# Recognition of a DUF2188 domain by a nanobody

The surface covered by the nanobody lay on a DUF2188 domain-containing protein from Microbacteriaceae. It comprised a helix bearing acidic and uncharged side chains, a neighbouring strand and a short helical turn.

Target sequence: MSENDVTTRSNRGQWENAVEGRPELSASFSSKQEAVDQGRATADELGSEHIVEDAEPTGAVTDED

Starting nanobody: EVQLVESGGGLVQAGDSLRLSCTASGRTSSIFKTAWFRQAPGKEREFVSVIIRVSGRTDYADSVRGRFSISADSAKNTVYLQMNSLKPEDTAVYYCAVADLLLPRGDYDPSDFDHWGQGTQVTVSS

Predicted complex (target, then binder):
């Protein structure tokens, strides 16, 4: 994880963008699409990478490999 | 749910300076960029300046570059436009606008901004 990289992930019923090394830039959204769009824009603006963590693993597959 | 209030407009003489303020309230953490636009009587609304929240990057219309400076005070949720060396052609209603969407660099069309203030009049007499 490099400084300024942006990670979009689900957190406690919301979607957040977290900026590595810049905790003051984090933001939360109720919509995944809004968070992904803003996260991509933030990474592009900072010249960094945008990492989107999967919304949720399906619970039905957890032990199958 | 973002509300914007501009202030600082007035009547000044050519060569004078003014500082405009745009204070945001409501869901301010979703703001990606803040811009100033202006509209003179009988003309279309035109871009003046923009600041990007996450980087502090700024841009300006060519007509104001070198004379105007945009800045932000995030603790006060306020964006400023410092206007120096004012000319009669700067006379307009100045609006602040915000967007929570990123648009391509250099795309400052008014339709791309989600929330607008009510405007503040700047009049520059010769």
């Amino acid at each position: 994880m490099s400084e300024n990289d942006v990670t979009t992930r689900s957190n406690r019923g919301q979607w957040e963008n977290a900026v590595e090394g810049r905790p003051e830039l984090s933001a939360s959204f109720s919509s995944k699409q809004e968070a992904v769009d803003q996260g991509r824009a933030t990474a592009d603006e900072l010249g960094s990478e945008h990492i989107v963590e999967d919304a949720e693993p399906t619970g039905a597959v957890t032990d199958e490999d | 749910e973002v509300q914007l209030v501009e202030s600082g407009g007035g009547l000044v003489q050519a060569g004078d300076s003014l500082r405009l303020s745009c204070t945001a309230s409501g869901r301010t953490s979703s703001i990606f960029k803040t811009a100033w636009f202006r509209q003179a009587p009988g003309k279309e609304r035109e871009f003046v300046s923009v600041i990007i929240r996450v980087s502090g990057r700024t841009d300006y219309a060519d007509s104001v570059r070198g004379r105007f400076s945009i800045s932000a005070d995030s603790a006060k949720n306020t964006v400023y436009l410092q206007m120096n060396s004012l000319k009669p052609e700067d006379t307009a209603v100045y609006y602040c606008a915000v967007a929570d969407l990123l648009l391509p660099r250099g795309d400052y069309d008014p339709s791309d901004f989600d929330h607008w203030g009510q405007g503040t009049q700047v009049t520059v007499s010769s």

Residues are numbered sequentially along each chain, without an antibody numbering scheme. Every structure and every effect on binding was computed by a predictive model rather than measured.

Initially, the binder's CDR1 lay against target Q38, A41 and T42. CDR2 surrounded target E45 and reached L25 and T42, while CDR3 met E34, Q38 and A41. Each mutant was built from, and compared with, the parent sequence, meaning the best design up to that point.

## 1. R53G and D100R

Grafting R53G and D100R onto the parent sequence loosened its predicted grip. In CDR2, R53 had grazed target L25. In CDR3, D100 had made a backbone hydrogen bond to target Q38 while sitting near the like-charged E34. Arginine might have complemented E34, but the mutant had no reliable pose, and neither mutation could be blamed individually.

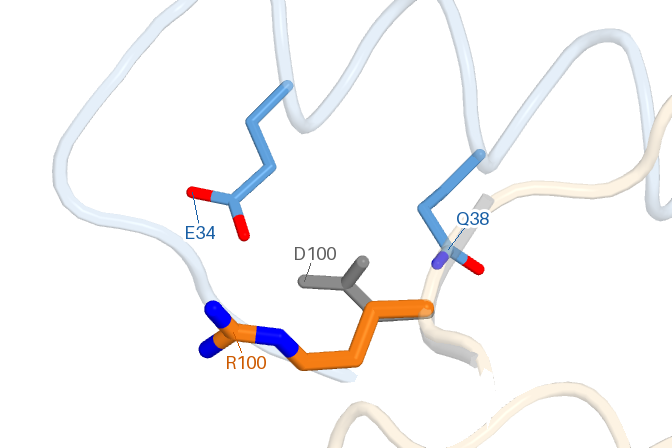
D100R overlaid on the parent's pose near target E34 and Q38, with the old side chain gray, the new one orange and target residues blue. Here and below, any dashes link polar atoms that lie close in one sampled model; the discussion ignores those that don't recur across predictions.

## 2. S30I and D100F

S30I with D100F read as a probable gain in predicted affinity. Both positions kept their backbone hydrogen bonds to target Q38. In CDR1, I30 added packing against the target's F29 ring, while F100 removed the negative charge beside E34. Either change could have helped, and both entered the parent sequence.

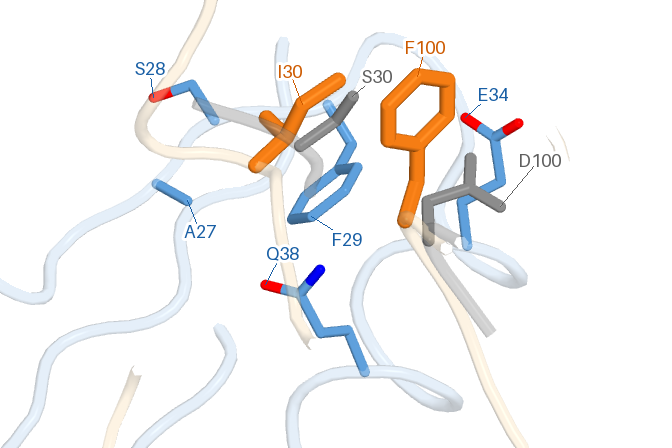
S30I and D100F with target A27, S28, F29, E34 and Q38.

## 3. I52R

The predicted effect of I52R on affinity was strongly detrimental. I52 in CDR2 had packed against target E45, and the mutant could not be placed with confidence. Although arginine can pair with glutamate, binder R57 already did so, and another long cation may have crowded the site.

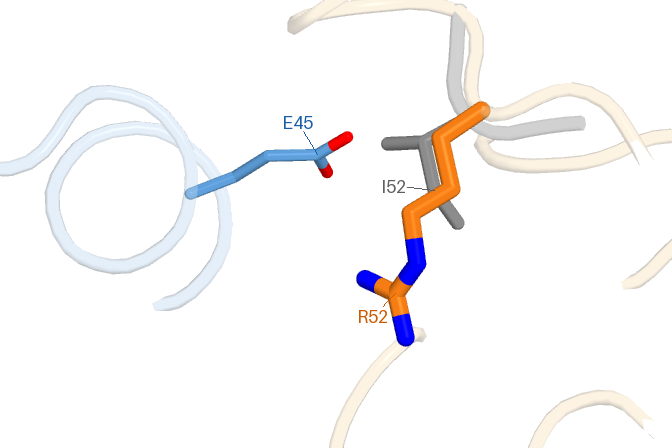
I52R beside target E45.

## 4. R53G and P104N

The mutant carrying R53G and P104N fell far below the parent sequence in predicted binding, and its pose was uncertain. R53 had only brushed target E24 and L25, and P104 in CDR3 had no persistent partner. Those contacts explained little, though gaining glycine and losing proline could both have loosened the loops.

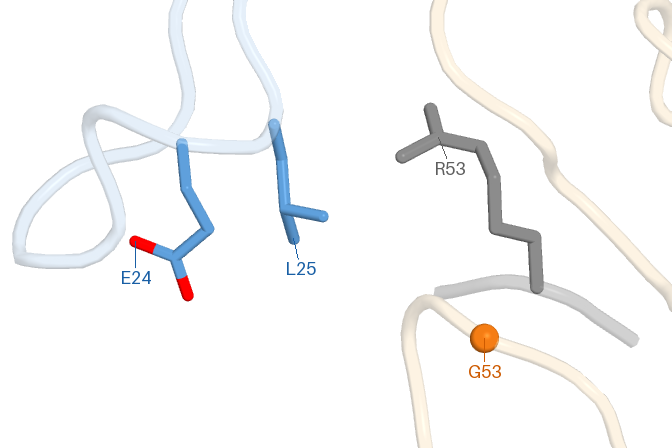
R53G beside target E24 and L25.

## 5. V54T and F100Y

Introducing V54T and F100Y greatly weakened the modelled grip, leaving no dependable pose. V54 in CDR2 had nestled among target L25, T42, E45 and L46, while F100 bonded to Q38 through the backbone. Each mutation added a hydroxyl. Burying one among the target's leucines may have been costly, but the two effects were not separated.

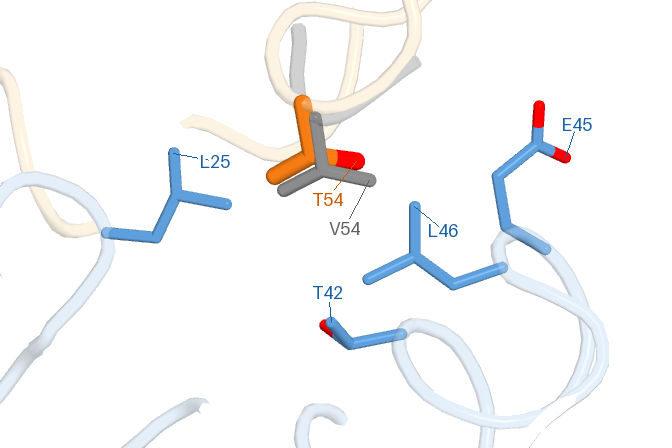
V54T overlaid on the parent's pose among target L25, T42, E45 and L46.

## 6. I30Y and F100M

I30Y with F100M amounted to a likely loss in computed affinity. Y30 packed against target S28 and F29 and hydrogen-bonded to the S28 backbone, a bond that binder R27 lost. Positions 30 and 100 both gave up their backbone bonds to target Q38.

CDR3 formed new contacts: L101 with target F29, L102 through a backbone bond with Q38, and P104 with A41. These apparently did not repay the losses.

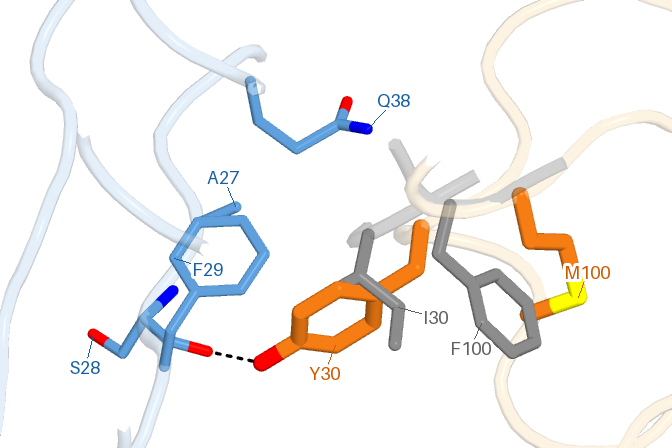
I30Y and F100M with target A27, S28, F29 and Q38.

## 7. R57E and L101R

For R57E with L101R, the expected effect on affinity was severely unfavorable, and no convincing pose emerged. R57 in CDR2 had formed a salt bridge with target E45, so glutamate there plausibly replaced attraction with repulsion. L101 in CDR3 had lightly touched target E34 and Q38, and its share in the loss remained unknown.

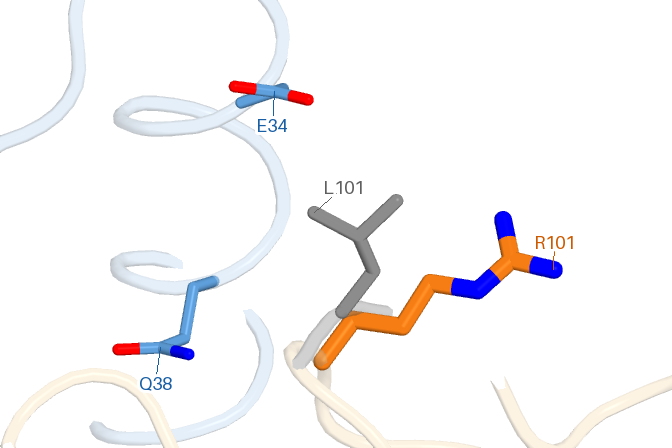
L101R overlaid on the parent's pose near target E34 and Q38.

## 8. S29N and R53F

The mutant combining S29N and R53F underperformed the parent sequence in predicted binding. At binder position 29 in CDR1, glancing contacts shifted from target S26 and A27 to A27 and S28. F53 packed against target L25, which arginine had only skimmed. Losing a positive charge near the acidic E24 may have outweighed that packing, although S29N could also have contributed.

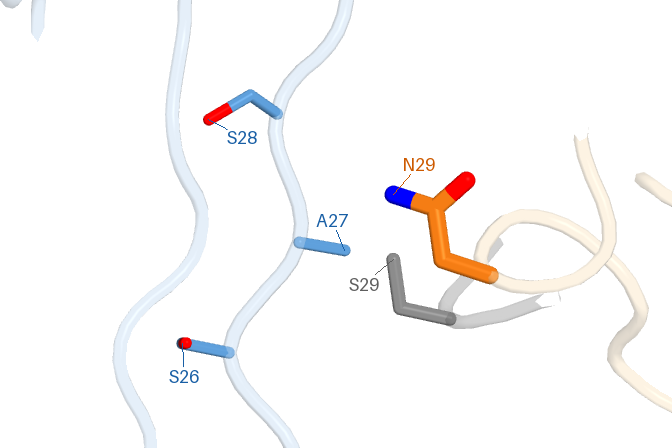
S29N beside target S26, A27 and S28.

## 9. S55V

Placing S55V in the parent sequence sharply loosened its predicted hold, and the pose became unreliable. S55 in CDR2 had both packed against and hydrogen-bonded to target E45. Valine has no hydroxyl, so it probably deprived the carboxylate of a partner while pressing a branched, nonpolar group against it.

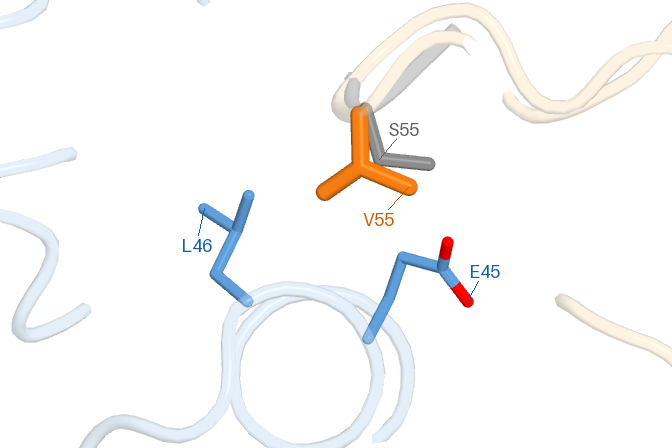
S55V overlaid on the parent's pose near target E45 and L46.

## 10. L102F

L102F was judged a probable gain in modelled affinity. Both leucine and phenylalanine at this CDR3 position made only marginal contact with target A41, so the contacts did not explain the improvement. The mutation was carried forward into the parent sequence.

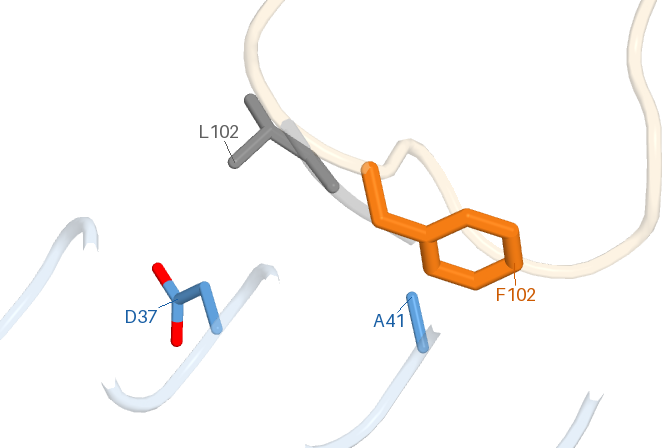
L102F beside target D37 and A41.

## 11. V54I and F100Y

The computed effect of V54I with F100Y on affinity was heavily detrimental, with no trustworthy pose. Isoleucine remained nonpolar, but its extra carbon may have overfilled the space among target L25, T42, E45 and L46. However, this mutant shared F100Y with mutant 5, so tyrosine at the position that bonded to target Q38 could have accounted for both losses.

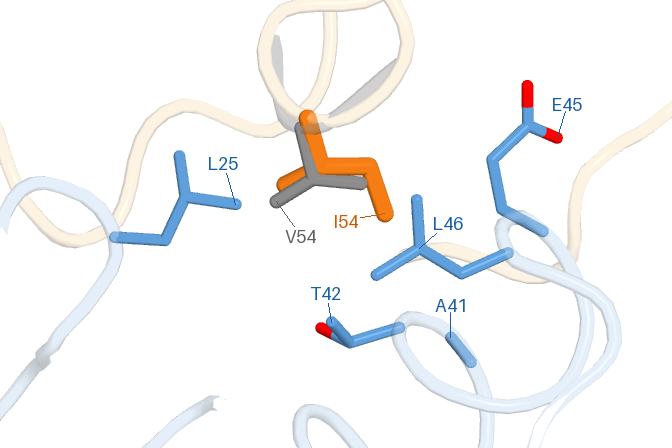
V54I among target L25, A41, T42, E45 and L46.

## 12. V54W

The V54W mutant was predicted to bind far more weakly than the parent sequence, and it lacked a credible pose. Here position 54 changed alone. The large indole probably could not fit where valine had lain against target L25, T42, E45 and L46.

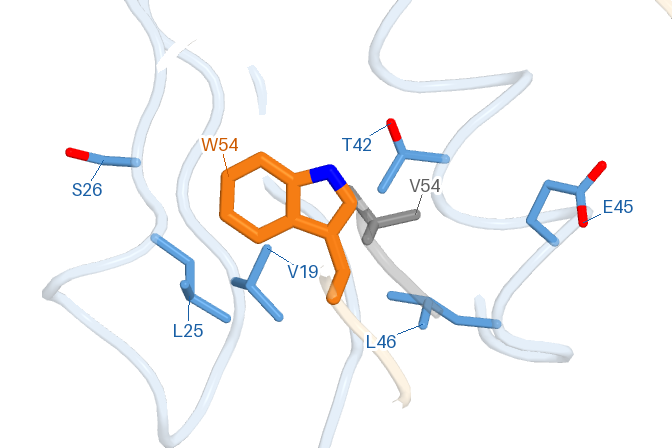
V54W with target V19, L25, S26, T42, E45 and L46.

## 13. S29V and F32V

Adding S29V and F32V markedly weakened the predicted grip, and the binder's placement became uncertain. In CDR1, S29 had rested against target A27, and F32 had covered A41 and T42. Small helix side chains leave room for a broad ring, which valine may have been too short to replace. The effect of S29V was not isolated.

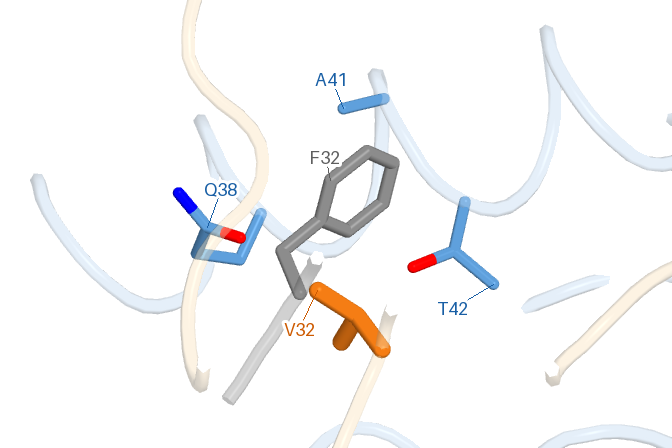
F32V beside target Q38, A41 and T42.

## 14. F32A and R53W

F32A with R53W read as a large loss in expected affinity, again without a well-defined pose. Alanine removed the ring from target A41 and T42, while tryptophan put uncharged bulk where arginine had skirted E24 and L25. The result fitted a preference for both original residues without distinguishing between them.

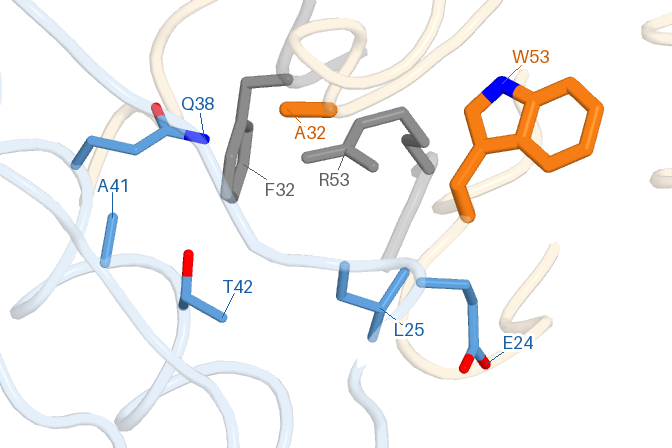
F32A and R53W with target E24, L25, Q38, A41 and T42.

## 15. F100N and F102N

For F100N with F102N, essentially no effect on affinity was predicted. N100 preserved the backbone hydrogen bond to target Q38, and N102 grazed A41 as phenylalanine had. Neither ring therefore seemed essential in this setting, and the benefit in mutant 2 may have owed little to aromatic character at position 100. The parent sequence was retained.

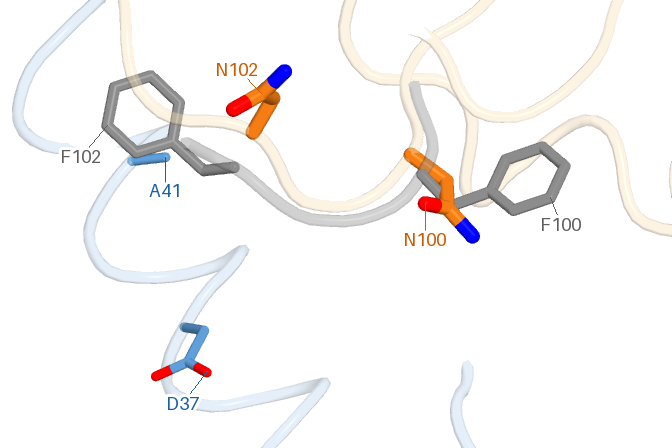
F100N and F102N with target D37 and A41.

## 16. A99S and L101G

The mutant bearing A99S and L101G outperformed the parent sequence in predicted binding. Neither residue at CDR3 position 99 had a lasting target contact. L101 had packed against target E34, whereas G101 lightly touched D37, Q38 and A41. Meanwhile, binder F102 gained packing against target F29, E34 and D37. Glycine may have freed the loop to seat that ring, though A99S could have contributed. Both mutations were kept.

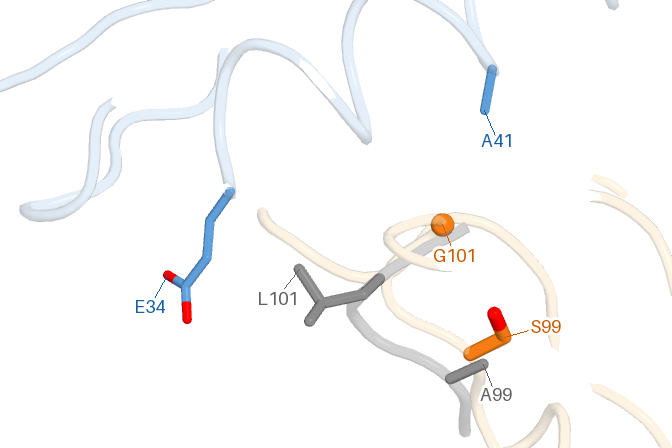
A99S and L101G with target E34 and A41.

## What the target asked of a binder

The best design was mutant 16, carrying S30I, A99S, D100F, L101G and L102F. Its predicted binding far exceeded that of the starting nanobody, although the modelled interface was only moderately certain.

Final nanobody: EVQLVESGGGLVQAGDSLRLSCTASGRTSIIFKTAWFRQAPGKEREFVSVIIRVSGRTDYADSVRGRFSISADSAKNTVYLQMNSLKPEDTAVYYCAVSFGFLPRGDYDPSDFDHWGQGTQVTVSS

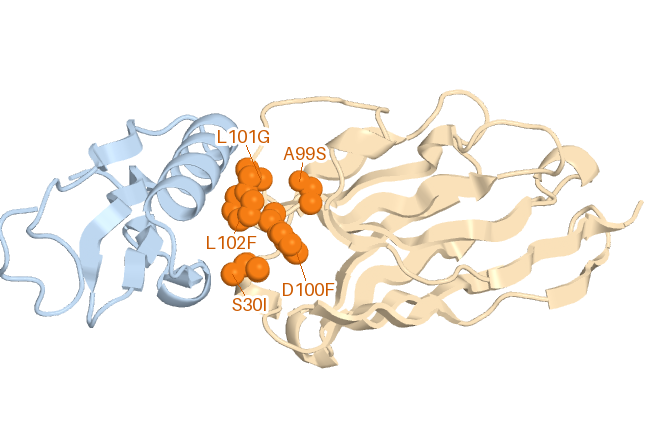
The final complex, with the target pale blue, the binder pale orange and side chains that differ from the start as orange spheres.

The predictions favored an intact CDR2 around target E45: nonpolar I52 for packing, the S55 hydroxyl for hydrogen bonding and the R57 cation for a salt bridge. Compact V54 suited the space beside target L25, T42 and L46, and R53 ended up hydrogen-bonded to the E24 backbone.

In CDR1, they favored nonpolar I30 against target F29, aromatic F32 over A41 and T42, and R27 bonded to the S28 backbone. Target Q38 was held by backbone bonds from binder positions 30 and 100. The preferred CDR3 had an uncharged residue at 100 and, alongside S99 and G101, a ring at 102 against target F29, E34, D37 and Q38.

The clearest changes to avoid were arginine at 52, tryptophan at 54 and valine at 55. On the weaker evidence of paired mutations, the predictions also discouraged shrinking F32, replacing R53, reversing the charge at 57 and placing tyrosine at 100.